# Designing a minibinder for a Bdellovibrio HutD-family protein

Our target was a HutD-family protein from Bdellovibrio.

Target sequence: MKKKDEVMKMLRKADYEIMPWKNGIGVTSQIDIYPDSAQFPDGDFLWRLSSATVSASAPFSKFDNCDRLLAVWKGKGMKLNDHDLPPLTPYKFSGDSAMEGVLKDGEVMDLGIIYRRGKVSVDMTSEEFTKEVVAMTLAPGFHYFFCVSGSMAVGQNLLEEGDTVRVDGAQAVKLSGKLGTKYFHIAAMPR

Starting minibinder sequence: MSEEEMEEVRERLYRRLKEALKISGARPFKSMKEALKALKKYKLANYYGEHGSGDVPPEIAAVLD

This is the structural model for those sequences.
């Protein structure tokens, strides 16, 4: 039994599952899906974490009975219907809603989590190292740390830009990185 | 569409996807065959990921069938 592998799962960008768009103008990199046996979009997934490169303004796909949390981590931002979405600012919206994404100035890369409404609690925060070492105790649930720029470590796992690690709570963890290094913390808790 | 026309569409689609992967920094597909298999894998005729137009262009739909 591999208890350490059960707690931390390294999700390197080189290993993401590539889901190309049928219009040929973009790709989505699937970072993780829970449960591991689930399929997206047809299946009994509880949540799916992904990053997409958006090179043109376009409507968002709908995902029935899901909520979404989305942030821009590269580029100048976008407008979601009437909502201005600057970089590094997580925004929650319904997967059932008609949503038009309009690029502000050039392409963006986003990070998003699609999750089943009422079956999962999800929180997403944009973070920055103001100390080179941060110790924290993680609540129960699944915790994703996504490296926005430069590099950082989560425990002994080194993350480069675009890499993720999943840490299963509850437990203590140490983060390290140079001052000003930015990351996202996503906490997902099945109900 | 003739088979020659369909192959031209497949090659154009593959070039566009290679550029999108280059921009994202994601691992490139090893071949056009792999890219087409990935496009077909997700079984929804209108799946566009996080962002997409509402309609699959007819020539693209033809080569994915």
């Amino acid at each position: 039994m591999k208890k350490k592998d059960e707690v931390m799962k390294m999700l390197r960008k080189a290993d993401y599952e590539i889901m190309p768009w049928k219009n040929g103008i973009g790709v989505t990199s699937q970072i993780d899906i829970y449960p591991d046996s689930a399929q997206f979009p047809d299946g009994d997934f509880l949540w799916r974490l992904s990053s997409a490169t958006v090179s043109a303004s376009a409507p968002f796909s709908k995902f029935d009975n899901c909520d979404r949390l989305l942030a821009v981590w590269k580029g100048k931002g976008m407008k979601l219907n009437d909502h201005d979405l600057p970089p590094l600012t997580p925004y929650k919206f319904s997967g059932d809603s008609a949503m038009e994404g309009v690029l502000k100035d050039g392409e963006v890369m986003d990070l998003g989590i699609i999750y089943r409404r009422g079956k999962v609690s999800v929180d997403m925060t944009s973070e920055e190292f103001t100390k080179e070492v941060v110790a924290m105790t993680l609540a129960p649930g699944f915790h994703y740390f996504f490296c926005v720029s430069g590099s950082m470590a989560v425990g002994q796992n080194l993350l480069e830009e675009g890499d993720t690690v999943r840490v299963d709570g509850a437990q203590a963890v140490k983060l390290s990185g140079k001052l000003g290094t930015k990351y996202f913390h996503i906490a997902a808790m099945p109900r | 569409m003739s088979e020659e026309e369909m192959e031209e569409v497949r090659e154009r689609l593959y070039r566009r996807l290679k550029e999108a992967l280059k921009i994202s920094g994601a691992r490139p597909f090893k071949s056009m065959k792999e890219a087409l298999k990935a496009l077909k894998k997700y079984k929804l005729a209108n799946y566009y990921g996080e962002h997409g137009s509402g309609d699959v262009p007819p020539e693209i739909a033809a080569v994915l069938d």

All structures and binding effects here were predicted, so experiments might show something different.

## 1. Candidate R16F/N46E

We began with binder R16, in helix 1, which rested against target G24, and loop residue N46, which grazed target K22. The candidate was expected to be a weaker binder than the start, which remained the working design. No reliable pose emerged to explain why.

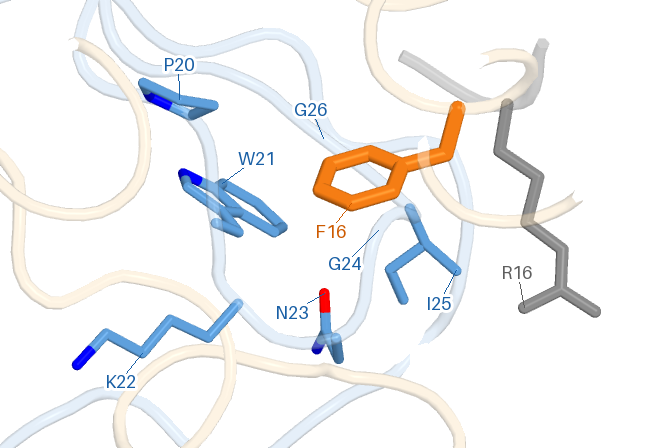
R16F overlaid on the earlier pose, with the old side chain gray, the new one orange and target residues P20 through G26 blue. Only one of the repeated predictions is pictured each time, with dashes for its possible hydrogen bonds; the text follows the consensus of the predictions, so the two can differ.

## 2. Candidate A38W/Y47V/E50I/G52F

Binder A38, in helix 2, touched target P20. In the binder's loop, Y47 met target P41, G52 brushed target P59, and E50 formed salt bridges with target R48 and R68. A weaker binder was expected. The pose was uncertain, and losing the acidic group was just one plausible cause.

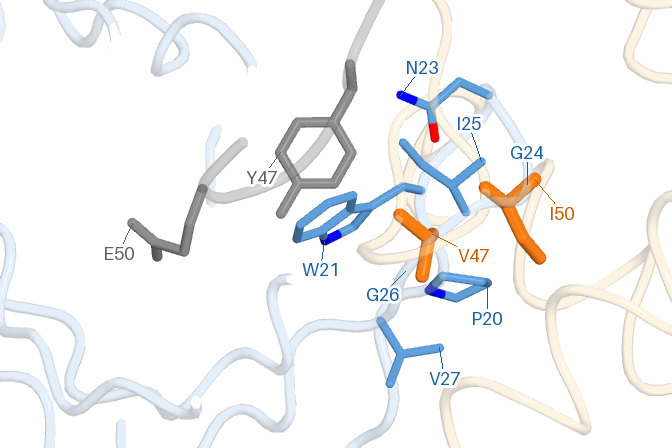
E50I and Y47V overlaid on the earlier pose, with target P20, W21 and N23 through V27.

## 3. Candidate R16S/R27V

Binder R16 lay against target G24, while loop residue R27 skimmed target A14 and I18. Replacing both arginines was expected to give a weaker binder. Without a dependable structure, the cause stayed open.

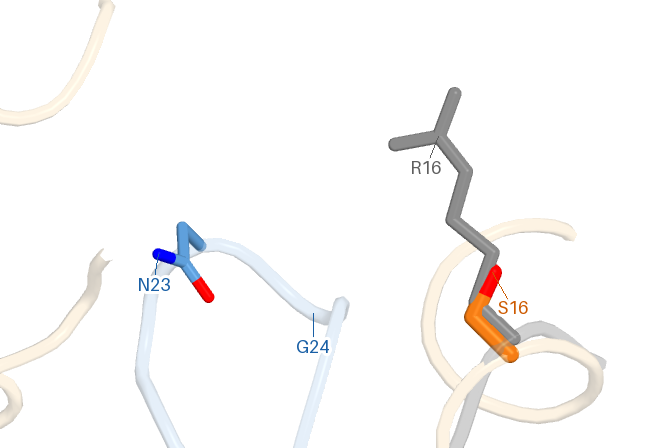
R16S overlaid on the earlier pose, beside target N23 and G24.

## 4. Candidate I23M/L39K

Binder I23, in helix 1, contacted target T53 and E107; L39, in helix 2, contacted target P20 and K22. This candidate was expected to bind more weakly and could not be placed reliably. Perhaps a lysine near target K22 was unfavorable, though the methionine could also have mattered.

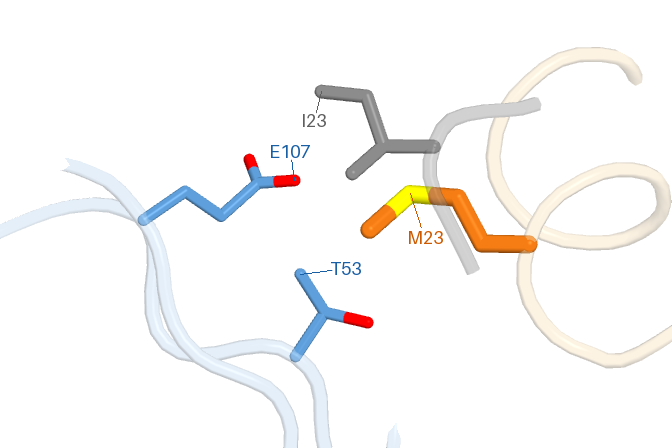
I23M with target T53 and E107.

## 5. Candidate E19R/K43I/G49P/S53G

Binder E19, in helix 1, had no steady partner, and K43, in helix 2, only brushed target K22 and D42. The binder's loop residues G49 and S53 made glancing contacts, including target W21 and P59 respectively. Expected to be a stronger binder, this became the working design.

Now R19 formed a salt bridge with target E107, I43 leaned on target K22, and P49 met target W21, although binder K41 lost its bridge to target E17. Complementary charge and a stiffer loop may have helped, but no mutation was tested alone.

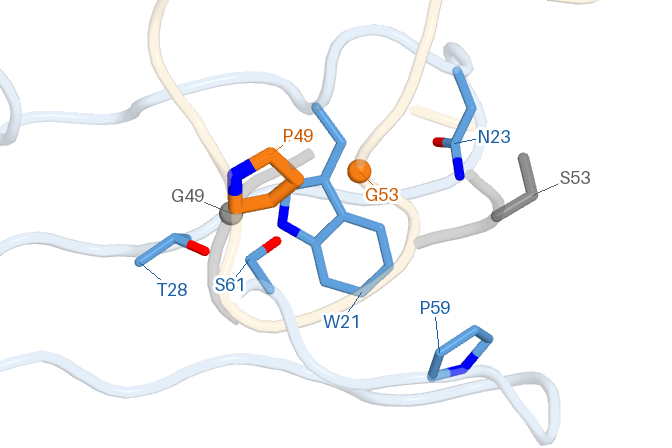
G49P and S53G with target W21, N23, T28, P59 and S61.

## 6. Candidate A26G/E50N

Binder loop residue A26 grazed target K13, I18 and S29. Binder E50 hydrogen-bonded to target T28 and S50 and paired with target R48. The expectation was a much weaker binder, with no trustworthy pose. Lost charge or glycine's added flexibility could have contributed.

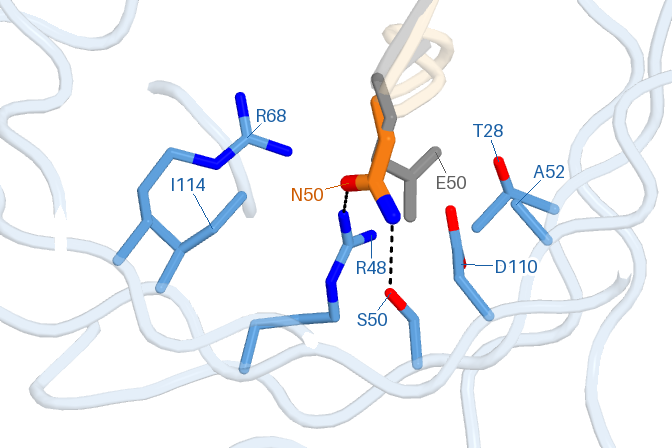
E50N with target T28, R48, S50 and R68.

## 7. Candidate Y47V/Y48T/P49M/P57Y

Along the binder's loop, Y47 touched target M19, F40 and R48; Y48, target P41 and F63; P49, target W21; and P57, target N23. Together these mutations were expected to make a weaker binder. Its placement was unresolved, but removing these rings plausibly cost packing and rigidity.

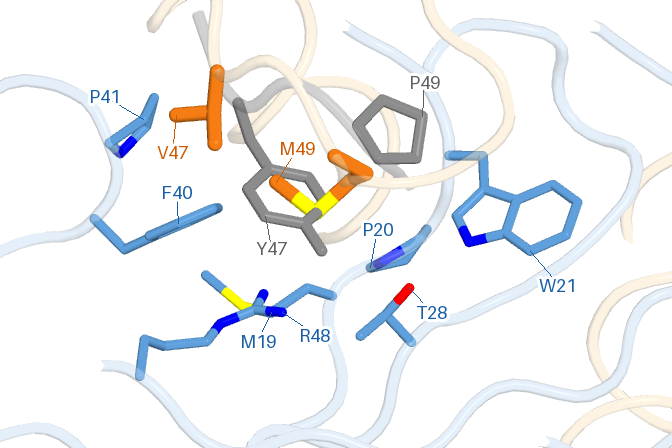
P49M and Y47V with target M19, W21, F40 and R48.

## 8. Candidate E50D

What about shortening binder E50, which reached target T28, R48 and S50, by one carbon? That alone was expected to produce a much weaker binder. No pose was convincing, but with charge preserved, reach or geometry presumably mattered in this design.

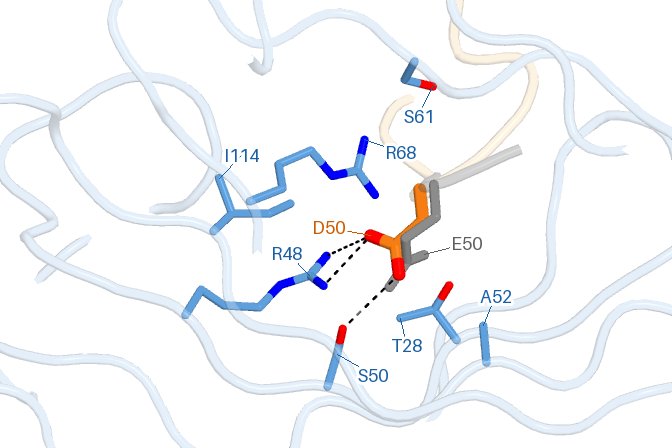
E50D with target T28, R48, S50 and R68.

## 9. Candidate R16N

Back in helix 1, binder R16 now rested on target I25. With asparagine there, a stronger binder was expected, and the mutation was carried forward. N16 kept that contact and hydrogen-bonded to the backbone of target G24, suggesting that a compact amide suited this target loop.

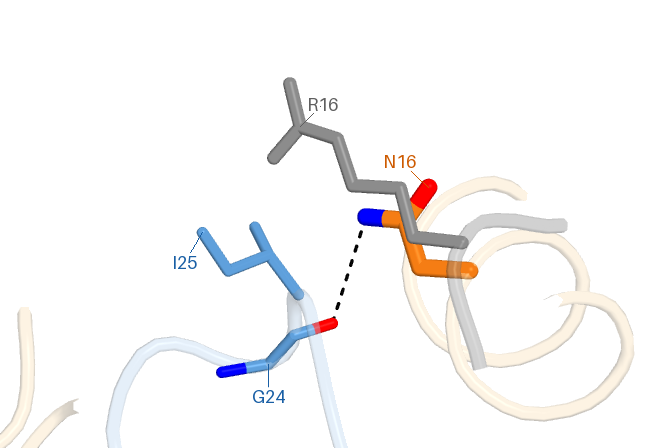
R16N with target G24 and I25.

## 10. Candidate A20D

One helical turn along, binder A20 sat against target G26 and V27. The candidate was expected to be a far weaker binder. Burying a charge there may have been costly in this design, though no reliable pose supported that reading.

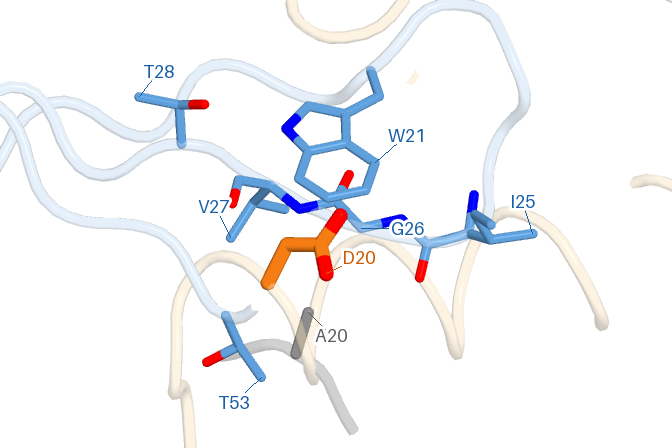
A20D overlaid on the earlier pose, with target I25, G26, V27 and T53.

## 11. Candidate S24A/A38F

Binder S24, in helix 1, lightly touched target K13, S29 and M109, and A38, in helix 2, scarcely reached target P20. The pair was expected to make a stronger binder and entered the working design.

F38 packed against target I18 and P20, while A24 stayed peripheral. Covering that hydrophobic patch was a plausible reason, although the mutations were never separated.

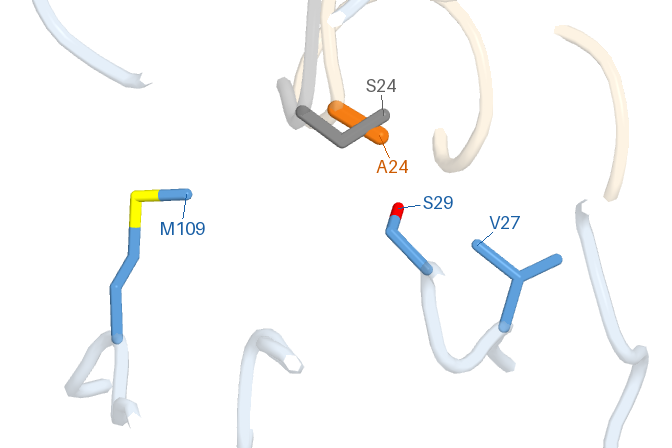
S24A with target V27, S29 and M109.

## 12. Candidate A20D/E50D

Binder A20 still met target G26 and V27, and E50 retained its bridge to target R48. This candidate was expected to bind about as well as the working design, which stayed unchanged.

D20 hydrogen-bonded to target S55 and the G26 backbone, and D50 bridged target R48 and R68, while binder N16 lost its hydrogen bond. Each mutation had fared badly alone, so their effects apparently depended on the surrounding sequence.

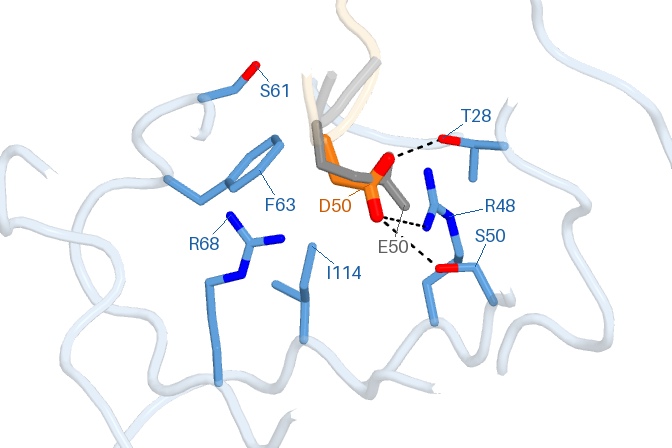
E50D with target T28, R48, S50, F63 and R68.

## 13. Candidate E50D/G54N

In the binder's loop, E50 engaged target R48 and S50, whereas G54 just brushed target K22. A stronger binder was expected, and both mutations were kept.

N54 lay against target S61 and K62, hydrogen-bonding to the latter's backbone. D50 hydrogen-bonded to target T28 and S50, but lacked the salt bridge and sat near the like-charged target D110. New backbone bonds from binder I43 and A45 to target K22 suggested that better anchoring across the loop outweighed those costs.

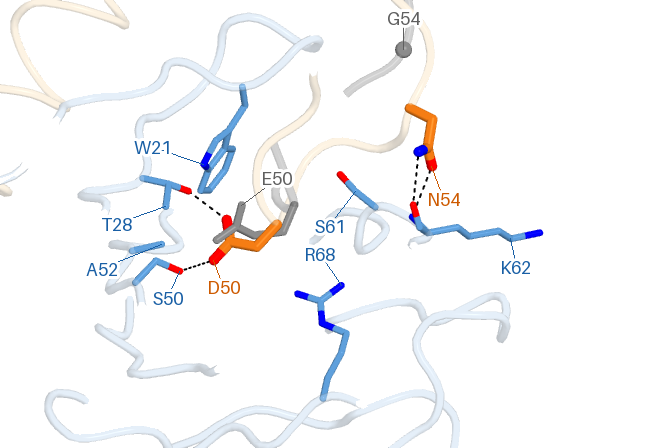
E50D and G54N with target T28, S50, S61 and K62.

## 14. Candidate A20D/H51K

Binder A20 contacted target G26 and V27. Loop residue H51 nestled among target W21, V54 and F60 and hydrogen-bonded to target D110. The result was expected to be a weaker binder.

K51 gained a salt bridge with target D110 but approached the positive target R68. D20 hydrogen-bonded to target G26 and S55, while binder R19 lost its bridge to target E107. Either the repulsion or that loss might have hurt.

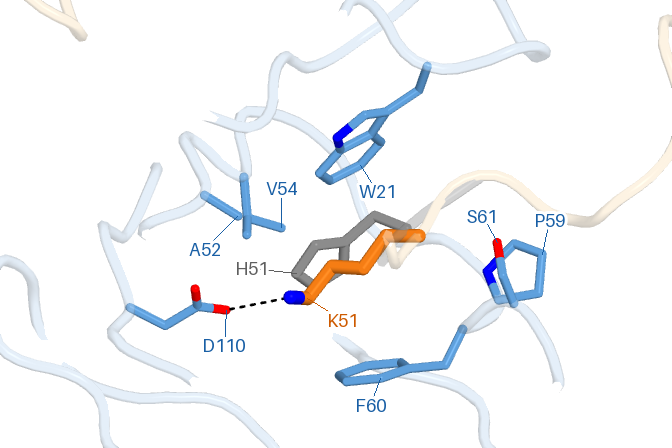
H51K with target W21, V54, F60 and D110.

## 15. Candidate S2T/H51K

Binder S2, near the amino terminus, had no lasting target contact; H51 occupied the site lined by target W21, V54 and F60. Here a much weaker binder was expected.

T2 remained unengaged, and K51 again paired with target D110 close to target R68. Binder I43 and A45 lost their backbone bonds to target K22. Lysine seemed the likelier cause, though the contacts did not clearly explain the larger drop.

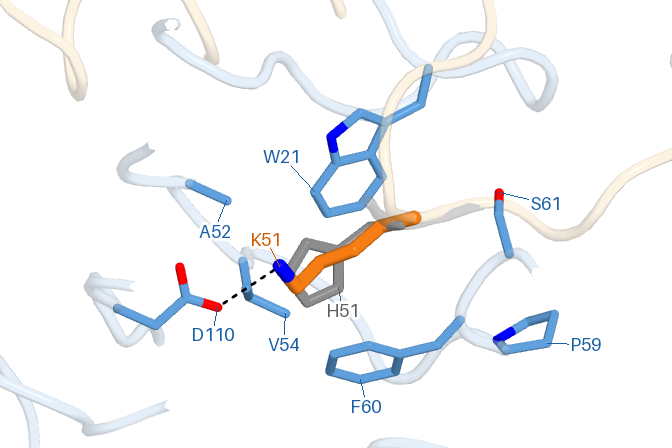
H51K with target W21, A52, V54, F60 and D110.

## 16. Candidate Y47Q/H51N

Binder Y47 rested on target M19, and H51 on target W21, V54 and F60. Exchanging both loop rings for amides was expected to yield a weaker binder. Q47 only skimmed target F40 and P41, and N51 no longer reached target V54 or D110, so poorer packing probably contributed.

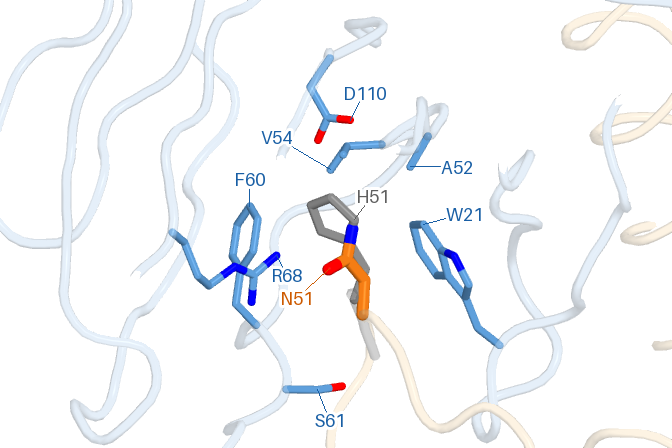
H51N with target W21, V54, F60 and D110.

## What the predictions favored

Candidate 13 was the best overall, expected to be a far stronger binder than the start. It carried R16N/E19R/S24A/A38F/K43I/G49P/E50D/S53G/G54N, and its interface was confidently modelled.

Final sequence: MSEEEMEEVRERLYRNLKRALKIAGARPFKSMKEALKFLKKYILANYYPDHGGNDVPPEIAAVLD

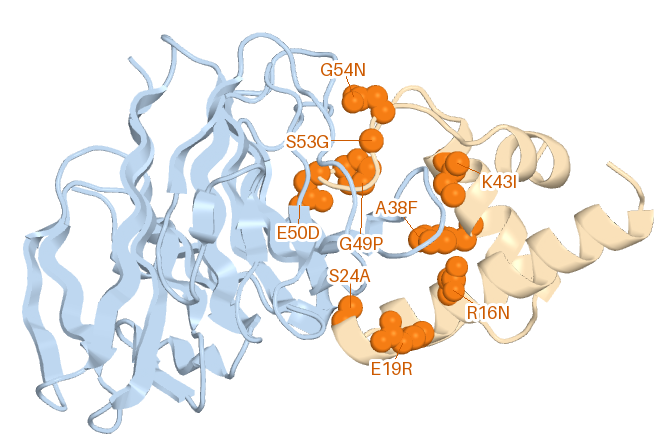
The final complex, with the target pale blue, the binder pale orange and side chains changed from the start as orange spheres.

So what did this target want? On binder helix 1, the predictions favored an amide at 16 for the target's G24 backbone, a positive residue at 19 facing target E107, and alanine at 20. On helix 2, they favored hydrophobic residues at 38 and 43 around target I18, P20 and K22.

In the binder's loop, they favored tyrosines at 47 and 48, proline at 49 against target W21, an acid at 50, histidine at 51 and an amide at 54. Among the retained mutations, only R16N showed its benefit alone.

They disfavored stripping the loop of its rings, neutralizing position 50, or placing lysine at 51 near target R68, though each came with other mutations. Aspartate at binder position 20 or 50 called for caution: each was strongly disfavored alone in an earlier design, yet tolerated in a later combination.